# A nanobody against a Rieske protein from Thiospirillum jenense

An exposed beta strand poses two chemical problems for a binder: its backbone needs precisely placed hydrogen-bond partners, while its nonpolar side chains need a snug cover. The site on this target, a Rieske 2Fe-2S domain-containing protein from Thiospirillum jenense, combined a valine-rich strand with charged surroundings.

Target sequence: MVAVAWVNELAEGQFKQVEVNGQAFIIAEAHGLIYALADQCGHEDYPLSYGCIHGDTIKCSLHGSRFDLLTGFPLDEPAELPVPVYRVVVGFDRVWIDPREPVDPEEYYHEVKGY

Starting nanobody: QVQLVESGGGSVQAGGSLRLSCAASGNIDSDYVIGWFRQAPGKEREGVAALLLKDDTPYYADSVKGRFTVSLDNAKNTVYLQMNSLKPEDTALYYCAAARRRRPQIYLPEENYDYWGQGTQVTVSA

The predicted pose of the binder on its target:
Amino acid sequence: MVAVAWVNELAEGQFKQVEVNGQAFIIAEAHGLIYALADQCGHEDYPLSYGCIHGDTIKCSLHGSRFDLLTGFPLDEPAELPVPVYRVVVGFDRVWIDPREPVDPEEYYHEVKGY
Amino acid sequence: QVQLVESGGGSVQAGGSLRLSCAASGNIDSDYVIGWFRQAPGKEREGVAALLLKDDTPYYADSVKGRFTVSLDNAKNTVYLQMNSLKPEDTALYYCAAARRRRPQIYLPEENYDYWGQGTQVTVSA
């Protein structure tokens, strides 16, 4: 687990790009939850961080596809492949992820939504 | 209901070691997080370490990382805080706390914890 942000750096509807070992991620806050995704629009090299958050989604500014913040799954064409997502832990005033271990979206969905 | 009893506090010289115990009883299961907190005189209570019981995943504050280790003894329902290389700034009243997960992400700040122990004093002399 690596600390990638301070909790007070985030606000509802905002995100930031972070780098860990040369790999870029998005850390986003929506509806009181914090999400972590790879900063990549599908298979393309286009940064997802150039986009915007709308509700529980992030929209790629290149081709307008929306991705679910929790699962990384595309909701709109032309995107067909999910963006990798990462488990988030909040503690010690920090936001933590494991950049080497993307989650299984179905398992993470149940873990997060089971509350 | 969950009940927590800390033990193992005491006085030690700088560089020494102590092991705190948090004995848990009641309806505790793998959906719980056990946290260790401390409060030094004149300061706010701060998180020190936490252990997710589901998979034994530990988390540490930067100030104790590499010196403190949190672990679980399932047979005794006891969480330990092994404190090595103690410094005078580690002097505090140490609490263990328990929370059943209530947030969609894993949330370790103290307001998440429902059950608290009485605290055990640790004093580290220069």
């Amino acid at each position: 687990m690596v600390a990638v942000a301070w909790v007070n750096e985030l606000a509802e509807g905002q995100f930031k790009q972070v780098e860990v070992n040369g790999q870029a991620f998005i850390i986003a806050e929506a509806h009181g939850l914090i999400y972590a995704l790879a900063d990549q629009c599908g298979h393309e090299d286009y940064p997802l961080s150039y986009g915007c958050i709308h509700g529980d989604t992030i929209k790629c500014s290149l081709h307008g596809s929306r991705f679910d913040l929790l699962t990384g799954f595309p909701l709109d064409e032309p995107a067909e492949l999910p963006v990798p997502v990462y488990r988030v832990v909040v503690g010690f005033d920090r936001v933590w992820i494991d950049p080497r271990e993307p989650v299984d979206p179905e398992e993470y969905y149940h873990e997060v939504k089971g509350y | 209901q969950v009940q927590l009893v800390e033990s193992g506090g005491g006085s030690v010289q700088a560089g020494g070691s102590l092991r705190l115990s948090c004995a848990a009883s009641g309806n505790i299961d793998s959906d719980y997080v056990i946290g260790w907190f401390r409060q030094a005189p004149g300061k706010e209570r701060e998180g020190v370490a936490a252990l997710l019981l589901k998979d034994d995943t530990p988390y540490y504050a930067d100030s104790v990382k590499g010196r403190f280790t949190v672990s679980l003894d399932n047979a005794k329902n006891t969480v330990y805080l092994q404190m090595n290389s103690l410094k005078p700034e580690d002097t505090a009243l140490y609490y263990c706390a328990a929370a059943r997960r209530r947030r969609p992400q894993i949330y370790l700040p103290e307001e998440n914890y429902d059950y608290w122990g009485q605290g055990t004093q640790v004093t580290v002399s220069a």

All structures were computed, and every effect on binding came from a calculated interface score rather than an experiment. Residues are numbered sequentially along each chain, not by an antibody convention. Each candidate was compared with its parent, the best design up to that point.

## 1. Leu108Phe

Leu108Phe was predicted to impair binding. In the parent, this CDR3 leucine lay against target Val89, Val90, Gly91 and Phe92, with a backbone hydrogen bond to Val90. The candidate could not be placed reliably on the target, perhaps because a rigid ring fitted that surface less well than a branched chain.

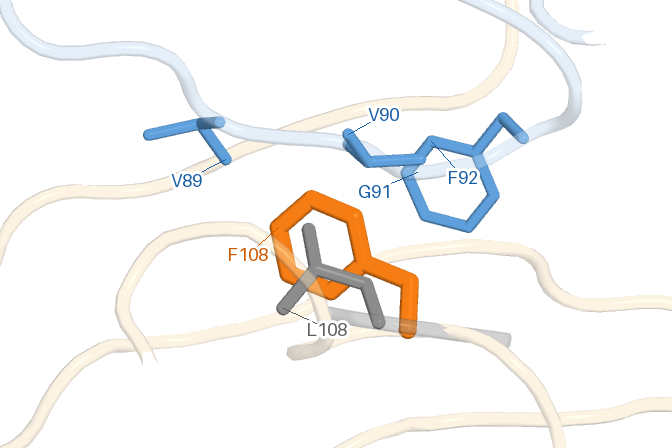
Leu108Phe is shown with the old side chain in gray, the new one in orange, and target Val89, Val90, Gly91 and Phe92 in blue. Throughout, dashed lines are the polar contacts of just the one model drawn; the description keeps to bonds found in a majority of the models.

## 2. Ile106Asp

With Ile106Asp, the modelled interface deteriorated. The CDR3 isoleucine had covered target Val89 and hydrogen-bonded, backbone to backbone, with Val90. No dependable pose emerged for the candidate, but removing water from a carboxylate beside valines would probably be costly.

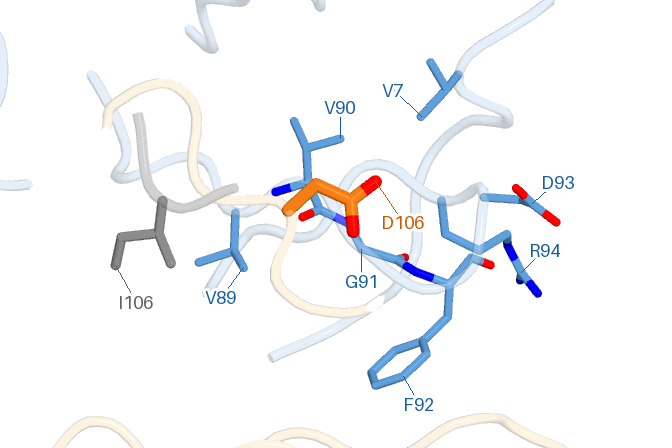
Ile106Asp is overlaid on the parent's pose near target Val89, Val90 and Phe92.

## 3. Tyr107Met

Tyr107Met was inferior by the score. The CDR3 tyrosine had rested on target Val90, whereas the methionine's contacts were uncertain. A flexible chain may have been a poor substitute for the broad aromatic ring.

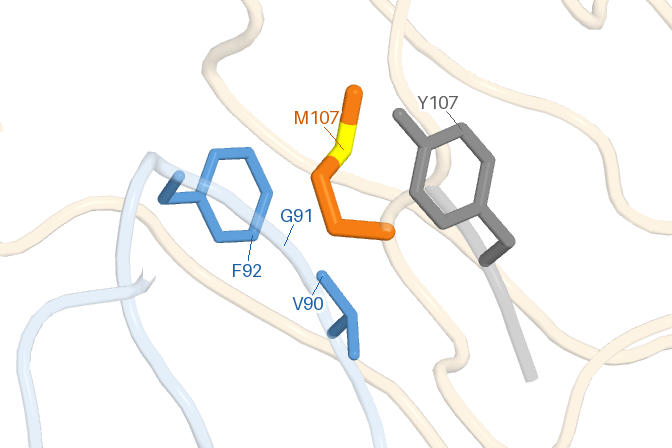
Tyr107Met is superimposed on the parent's pose beside target Val90, Gly91 and Phe92.

## 4. Gln105Asn/Pro109Gly

The CDR3 pair Gln105Asn/Pro109Gly was predicted to be harmful. Binder Gln105 had only grazed target Leu33, Ile34, Val88 and Val90, and binder Pro109 had brushed target Val90 and Gly91. Glycine may have loosened the loop, but the candidate's placement was doubtful and the two effects could not be separated.

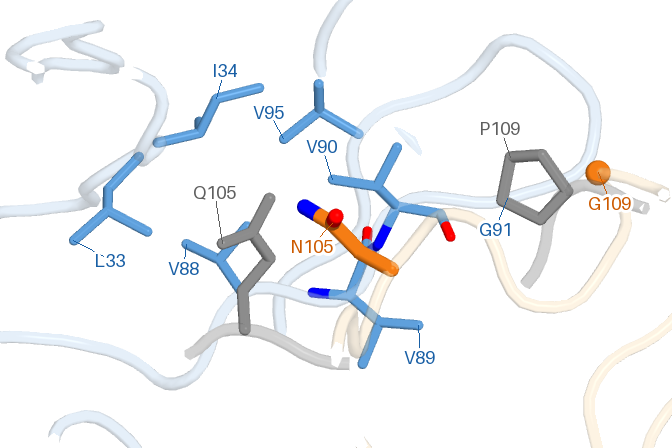
Gln105Asn/Pro109Gly is laid onto the parent's pose near target Leu33, Ile34, Val88 and Val90.

## 5. Tyr107Ile

Tyr107Ile was predicted to impair binding. No trustworthy model showed whether isoleucine could keep the tyrosine's contact with target Val90. Together with the methionine result, this suggested that hydrophobicity alone was insufficient here.

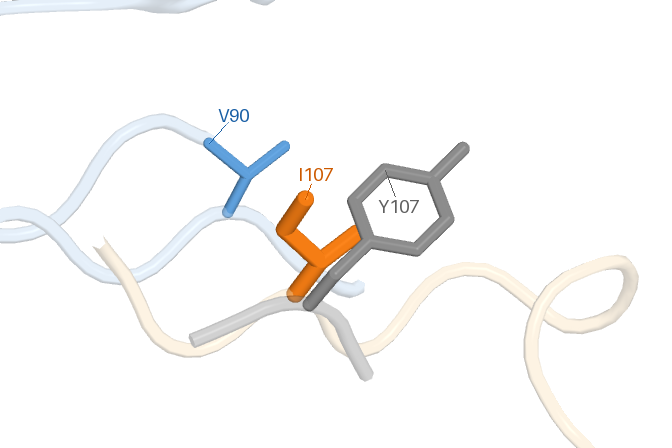
Tyr107Ile appears beside target Val90.

## 6. Arg101Ile

Arg101Ile greatly improved the modelled interface, and the candidate became the parent. The CDR3 arginine had formed a salt bridge with target Glu111, while isoleucine made no lasting target contact. Elsewhere, binder Pro104 gained packing against target Leu70, and binder Ile106 added a backbone hydrogen bond to target Val88.

The benefit therefore seemed indirect, with the loop settling more closely along the strand. An exposed salt bridge competes with water and can be worth less than such an adjustment.

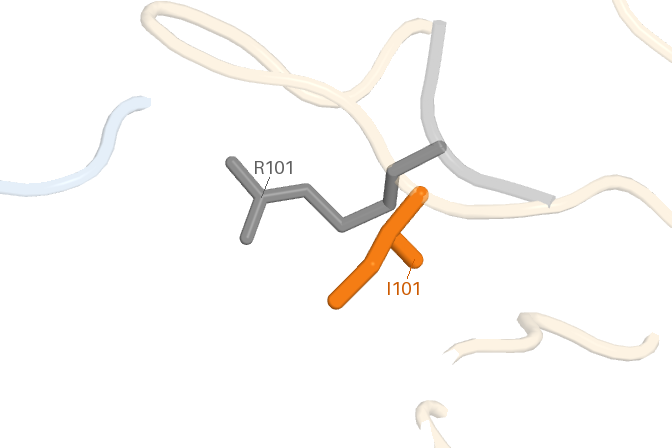
Arg101Ile is shown with the old binder laid onto the new pose and no target residue near enough to draw.

## 7. Ile106Thr/Pro109Arg

Ile106Thr/Pro109Arg was far inferior by the score. Binder Ile106 had covered target Val89 between backbone bonds to Val88 and Val90, while the proline made only glancing contact. The candidate found no convincing pose. A smaller nonpolar surface at 106, lost rigidity at 109, or both could have been responsible.

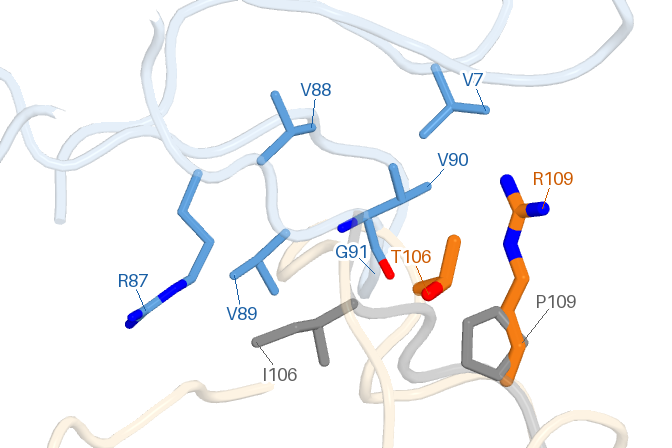
Ile106Thr/Pro109Arg is overlaid on the parent's pose along target Arg87 to Gly91.

## 8. Leu52Tyr/Pro109Thr

The modelled interface deteriorated sharply with Leu52Tyr/Pro109Thr. Leu52 in CDR2 had scarcely reached target Val89, and binder Pro109 had only skimmed target Val90 and Gly91. These light contacts did not explain so large a loss, and the new arrangement was unresolved.

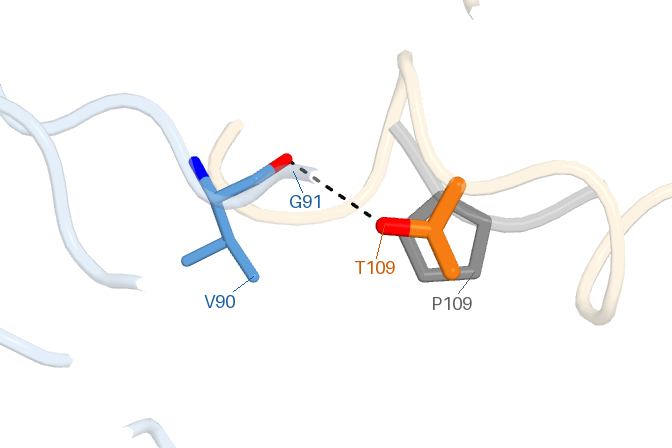
Pro109Thr is shown next to target Val90 and Gly91.

## 9. Ala99Leu/Pro104Leu

Ala99Leu/Pro104Leu was predicted to improve binding, and both CDR3 changes were carried forward. Neither residue at position 99 touched the target consistently. At 104, proline had lain against target Leu33 and Leu70; leucine instead met Arg87, Val103 and Tyr108 and formed a backbone hydrogen bond with Val88.

Binder Tyr107 also gained packing against target Leu33 and a hydrogen bond to the backbone of target Ile34. This wider engagement plausibly explained the gain, although neither change could be credited alone.

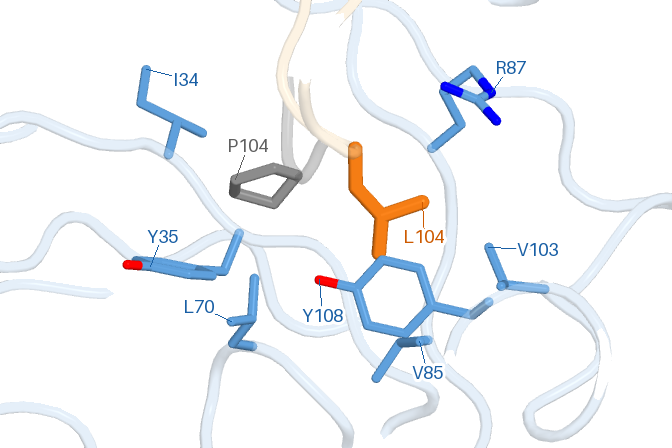
Pro104Leu is shown among target Leu70, Arg87, Val103 and Tyr108.

## 10. Leu104Phe/Ile106Phe

Leu104Phe/Ile106Phe was predicted to be very harmful. Binder Phe104 added contact with target Leu70 but lost the backbone bond to target Val88. Binder Phe106 kept its backbone bonds and its contact with target Val89 but no longer lay against target Arg87. The two rings together may have been too bulky for close pairing with the strand.

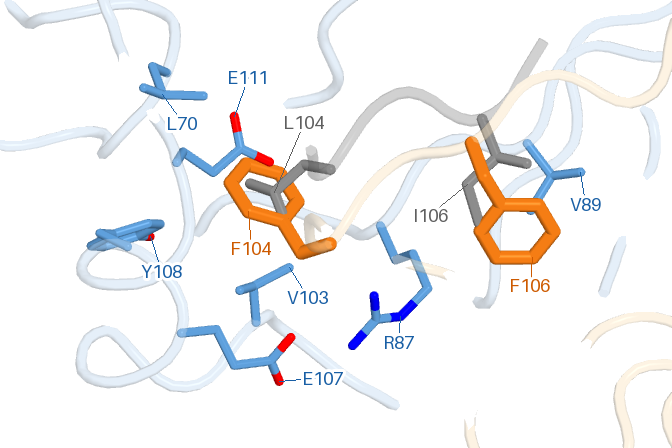
Leu104Phe/Ile106Phe appears with target Leu70, Arg87, Val89 and Tyr108.

## 11. Gln105Met

By the score, Gln105Met was inferior to the parent. The glutamine had by now come to rest on target Tyr35, with a hydrogen bond to the backbone of target Ile34. Methionine, which lacks the amide, exchanged these for contact with target Val88, and binder Tyr107 lost its packing against target Leu33.

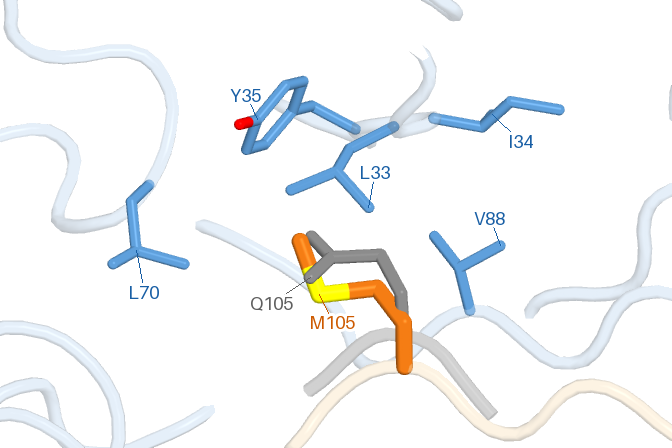
Gln105Met is shown near target Ile34, Tyr35 and Val88.

## 12. Gln105Phe

Gln105Phe made the modelled interface deteriorate severely. The ring touched target Leu33, Tyr35 and Leu70 but offered no hydrogen bond to Ile34, and binder Tyr107 again lost target Leu33. Added nonpolar contact apparently did not repay the disturbance.

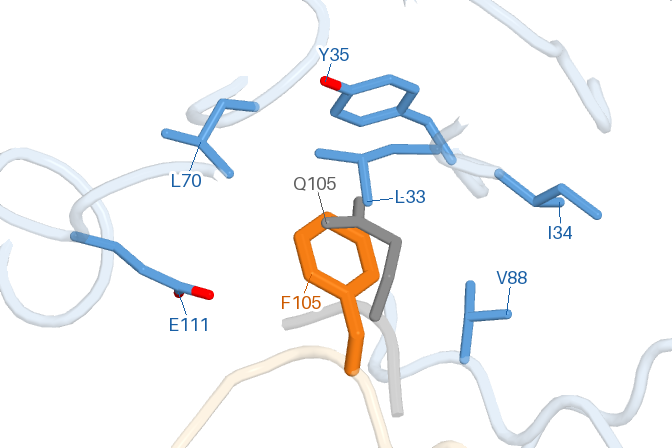
Gln105Phe is shown among target Leu33, Ile34, Tyr35 and Leu70.

## 13. Thr57His/Ile106Tyr

Thr57His/Ile106Tyr was predicted to impair binding greatly. In CDR2, histidine preserved the threonine's packing against target Met1 and added a hydrogen bond to its backbone. Binder Tyr106 retained the strand bonds and contact with target Val89 but lost target Arg87. Phenylalanine had done the same, which cast suspicion on aromatic residues at 106, though neither was tested alone.

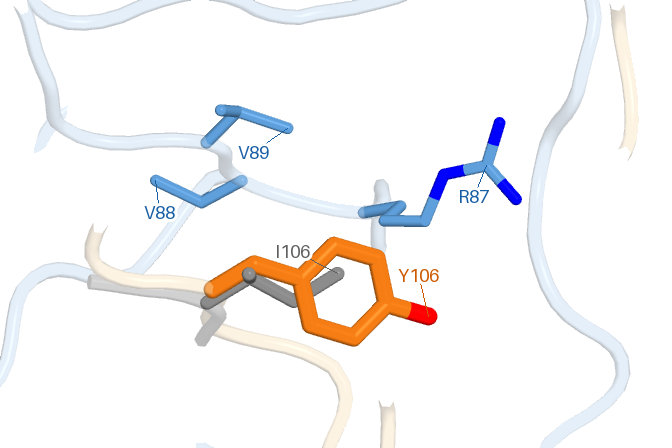
Ile106Tyr appears beside target Arg87, Val88 and Val89.

## 14. Ala50Trp/Leu108Trp

Ala50Trp/Leu108Trp proved far inferior by the score. Ala50 in CDR2 and Leu108 in CDR3 had both touched target Phe92, with the leucine also covering the preceding strand. The candidate yielded no reliable complex, possibly because two indole rings overcrowded this shared space.

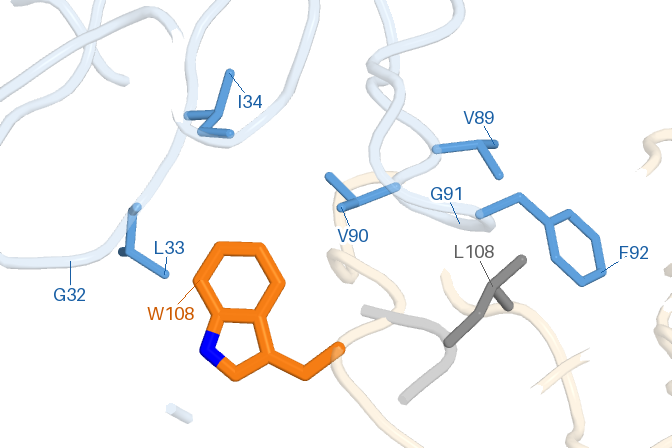
Leu108Trp is shown with target Val89, Val90, Gly91 and Phe92.

## 15. Gln105Leu

Gln105Leu was predicted to be strongly harmful. Leucine met target Leu33 and Val88 in place of the glutamine's contacts with Ile34 and Tyr35, and binder Leu104 lost its packing against target Arg87. Each nonpolar replacement at 105 had thus removed a hydrogen bond and also cost a neighboring residue a contact.

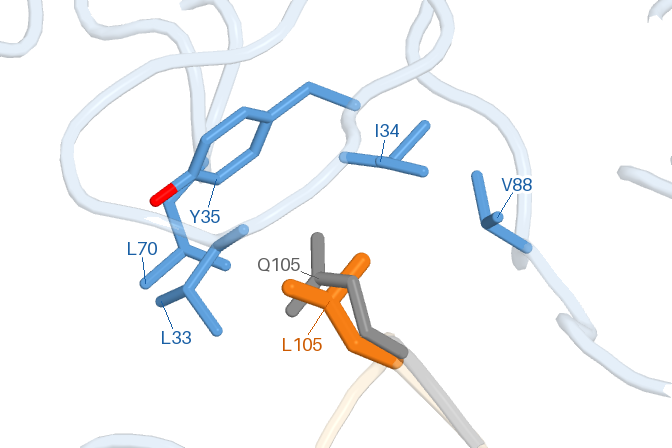
Gln105Leu appears near target Leu33, Ile34, Tyr35 and Val88.

## 16. Arg102Phe/Leu104Pro

With Arg102Phe/Leu104Pro, the modelled interface improved, and both changes were kept. Arg102 in CDR3 had lacked a stable target contact, whereas phenylalanine lay against target Glu111. The restored proline exchanged target Arg87 for Leu70 while keeping Val103, Tyr108 and the backbone bond to Val88.

New salt bridges joined binder Asp55 to target Arg87 and binder Arg100 to target Glu111, and binder Arg103 settled against target Leu33. These gains apparently outweighed the loss of binder Gln105's hydrogen bond to target Ile34, but the share due to each change was unknown.

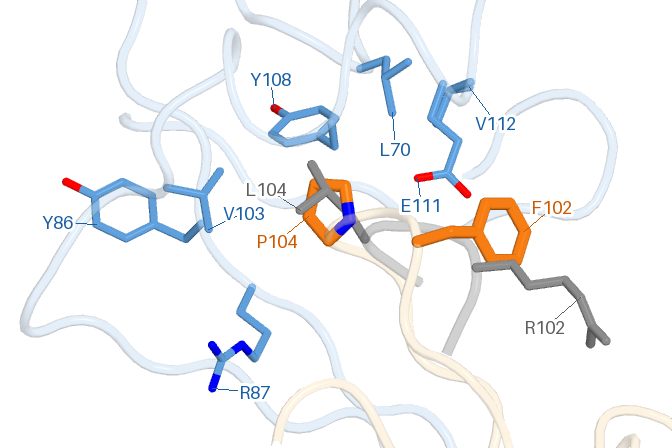
Arg102Phe/Leu104Pro is shown with target Leu70, Arg87, Val103, Tyr108 and Glu111.

## The final design

Candidate 16 was the best overall and far superior to the start by the score. Because position 104 had returned to proline, its net changes were Ala99Leu/Arg101Ile/Arg102Phe.

Final sequence: QVQLVESGGGSVQAGGSLRLSCAASGNIDSDYVIGWFRQAPGKEREGVAALLLKDDTPYYADSVKGRFTVSLDNAKNTVYLQMNSLKPEDTALYYCAALRIFRPQIYLPEENYDYWGQGTQVTVSA

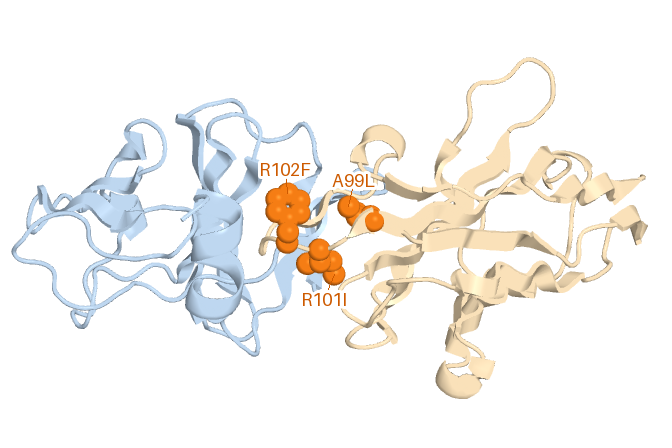
The final complex is shown with the target in pale blue, the binder in pale orange, and side chains that differ from the start as orange spheres.

## What the target wants from a binder

The predictions favored a CDR3 whose backbone, at positions 104, 106 and 108, paired with target Val88 and Val90. The preferred side chains were proline or leucine at 104, glutamine at 105, isoleucine at 106, tyrosine at 107 and leucine at 108. Nearby, isoleucine was favored over arginine at 101 despite making no steady contact, while binder Leu99 and Phe102 were supported only as parts of paired changes.

Around this core, binder Tyr59 covered target Met1, Val89, Phe92 and Trp96, and binder Asp55, Asp62 and Arg100 paired with target Arg87, Arg94 and Glu111, respectively. These positions were never varied, so their importance remained untested.

The predictions disfavored aspartate at 106, phenylalanine at 108, nonpolar residues at 105 and aliphatic replacements at 107. Paired changes also cautioned against aromatic residues at 106 and against replacing binder Pro109. Overall, they favored preserving the loop's close fit along the strand over adding bulk within it.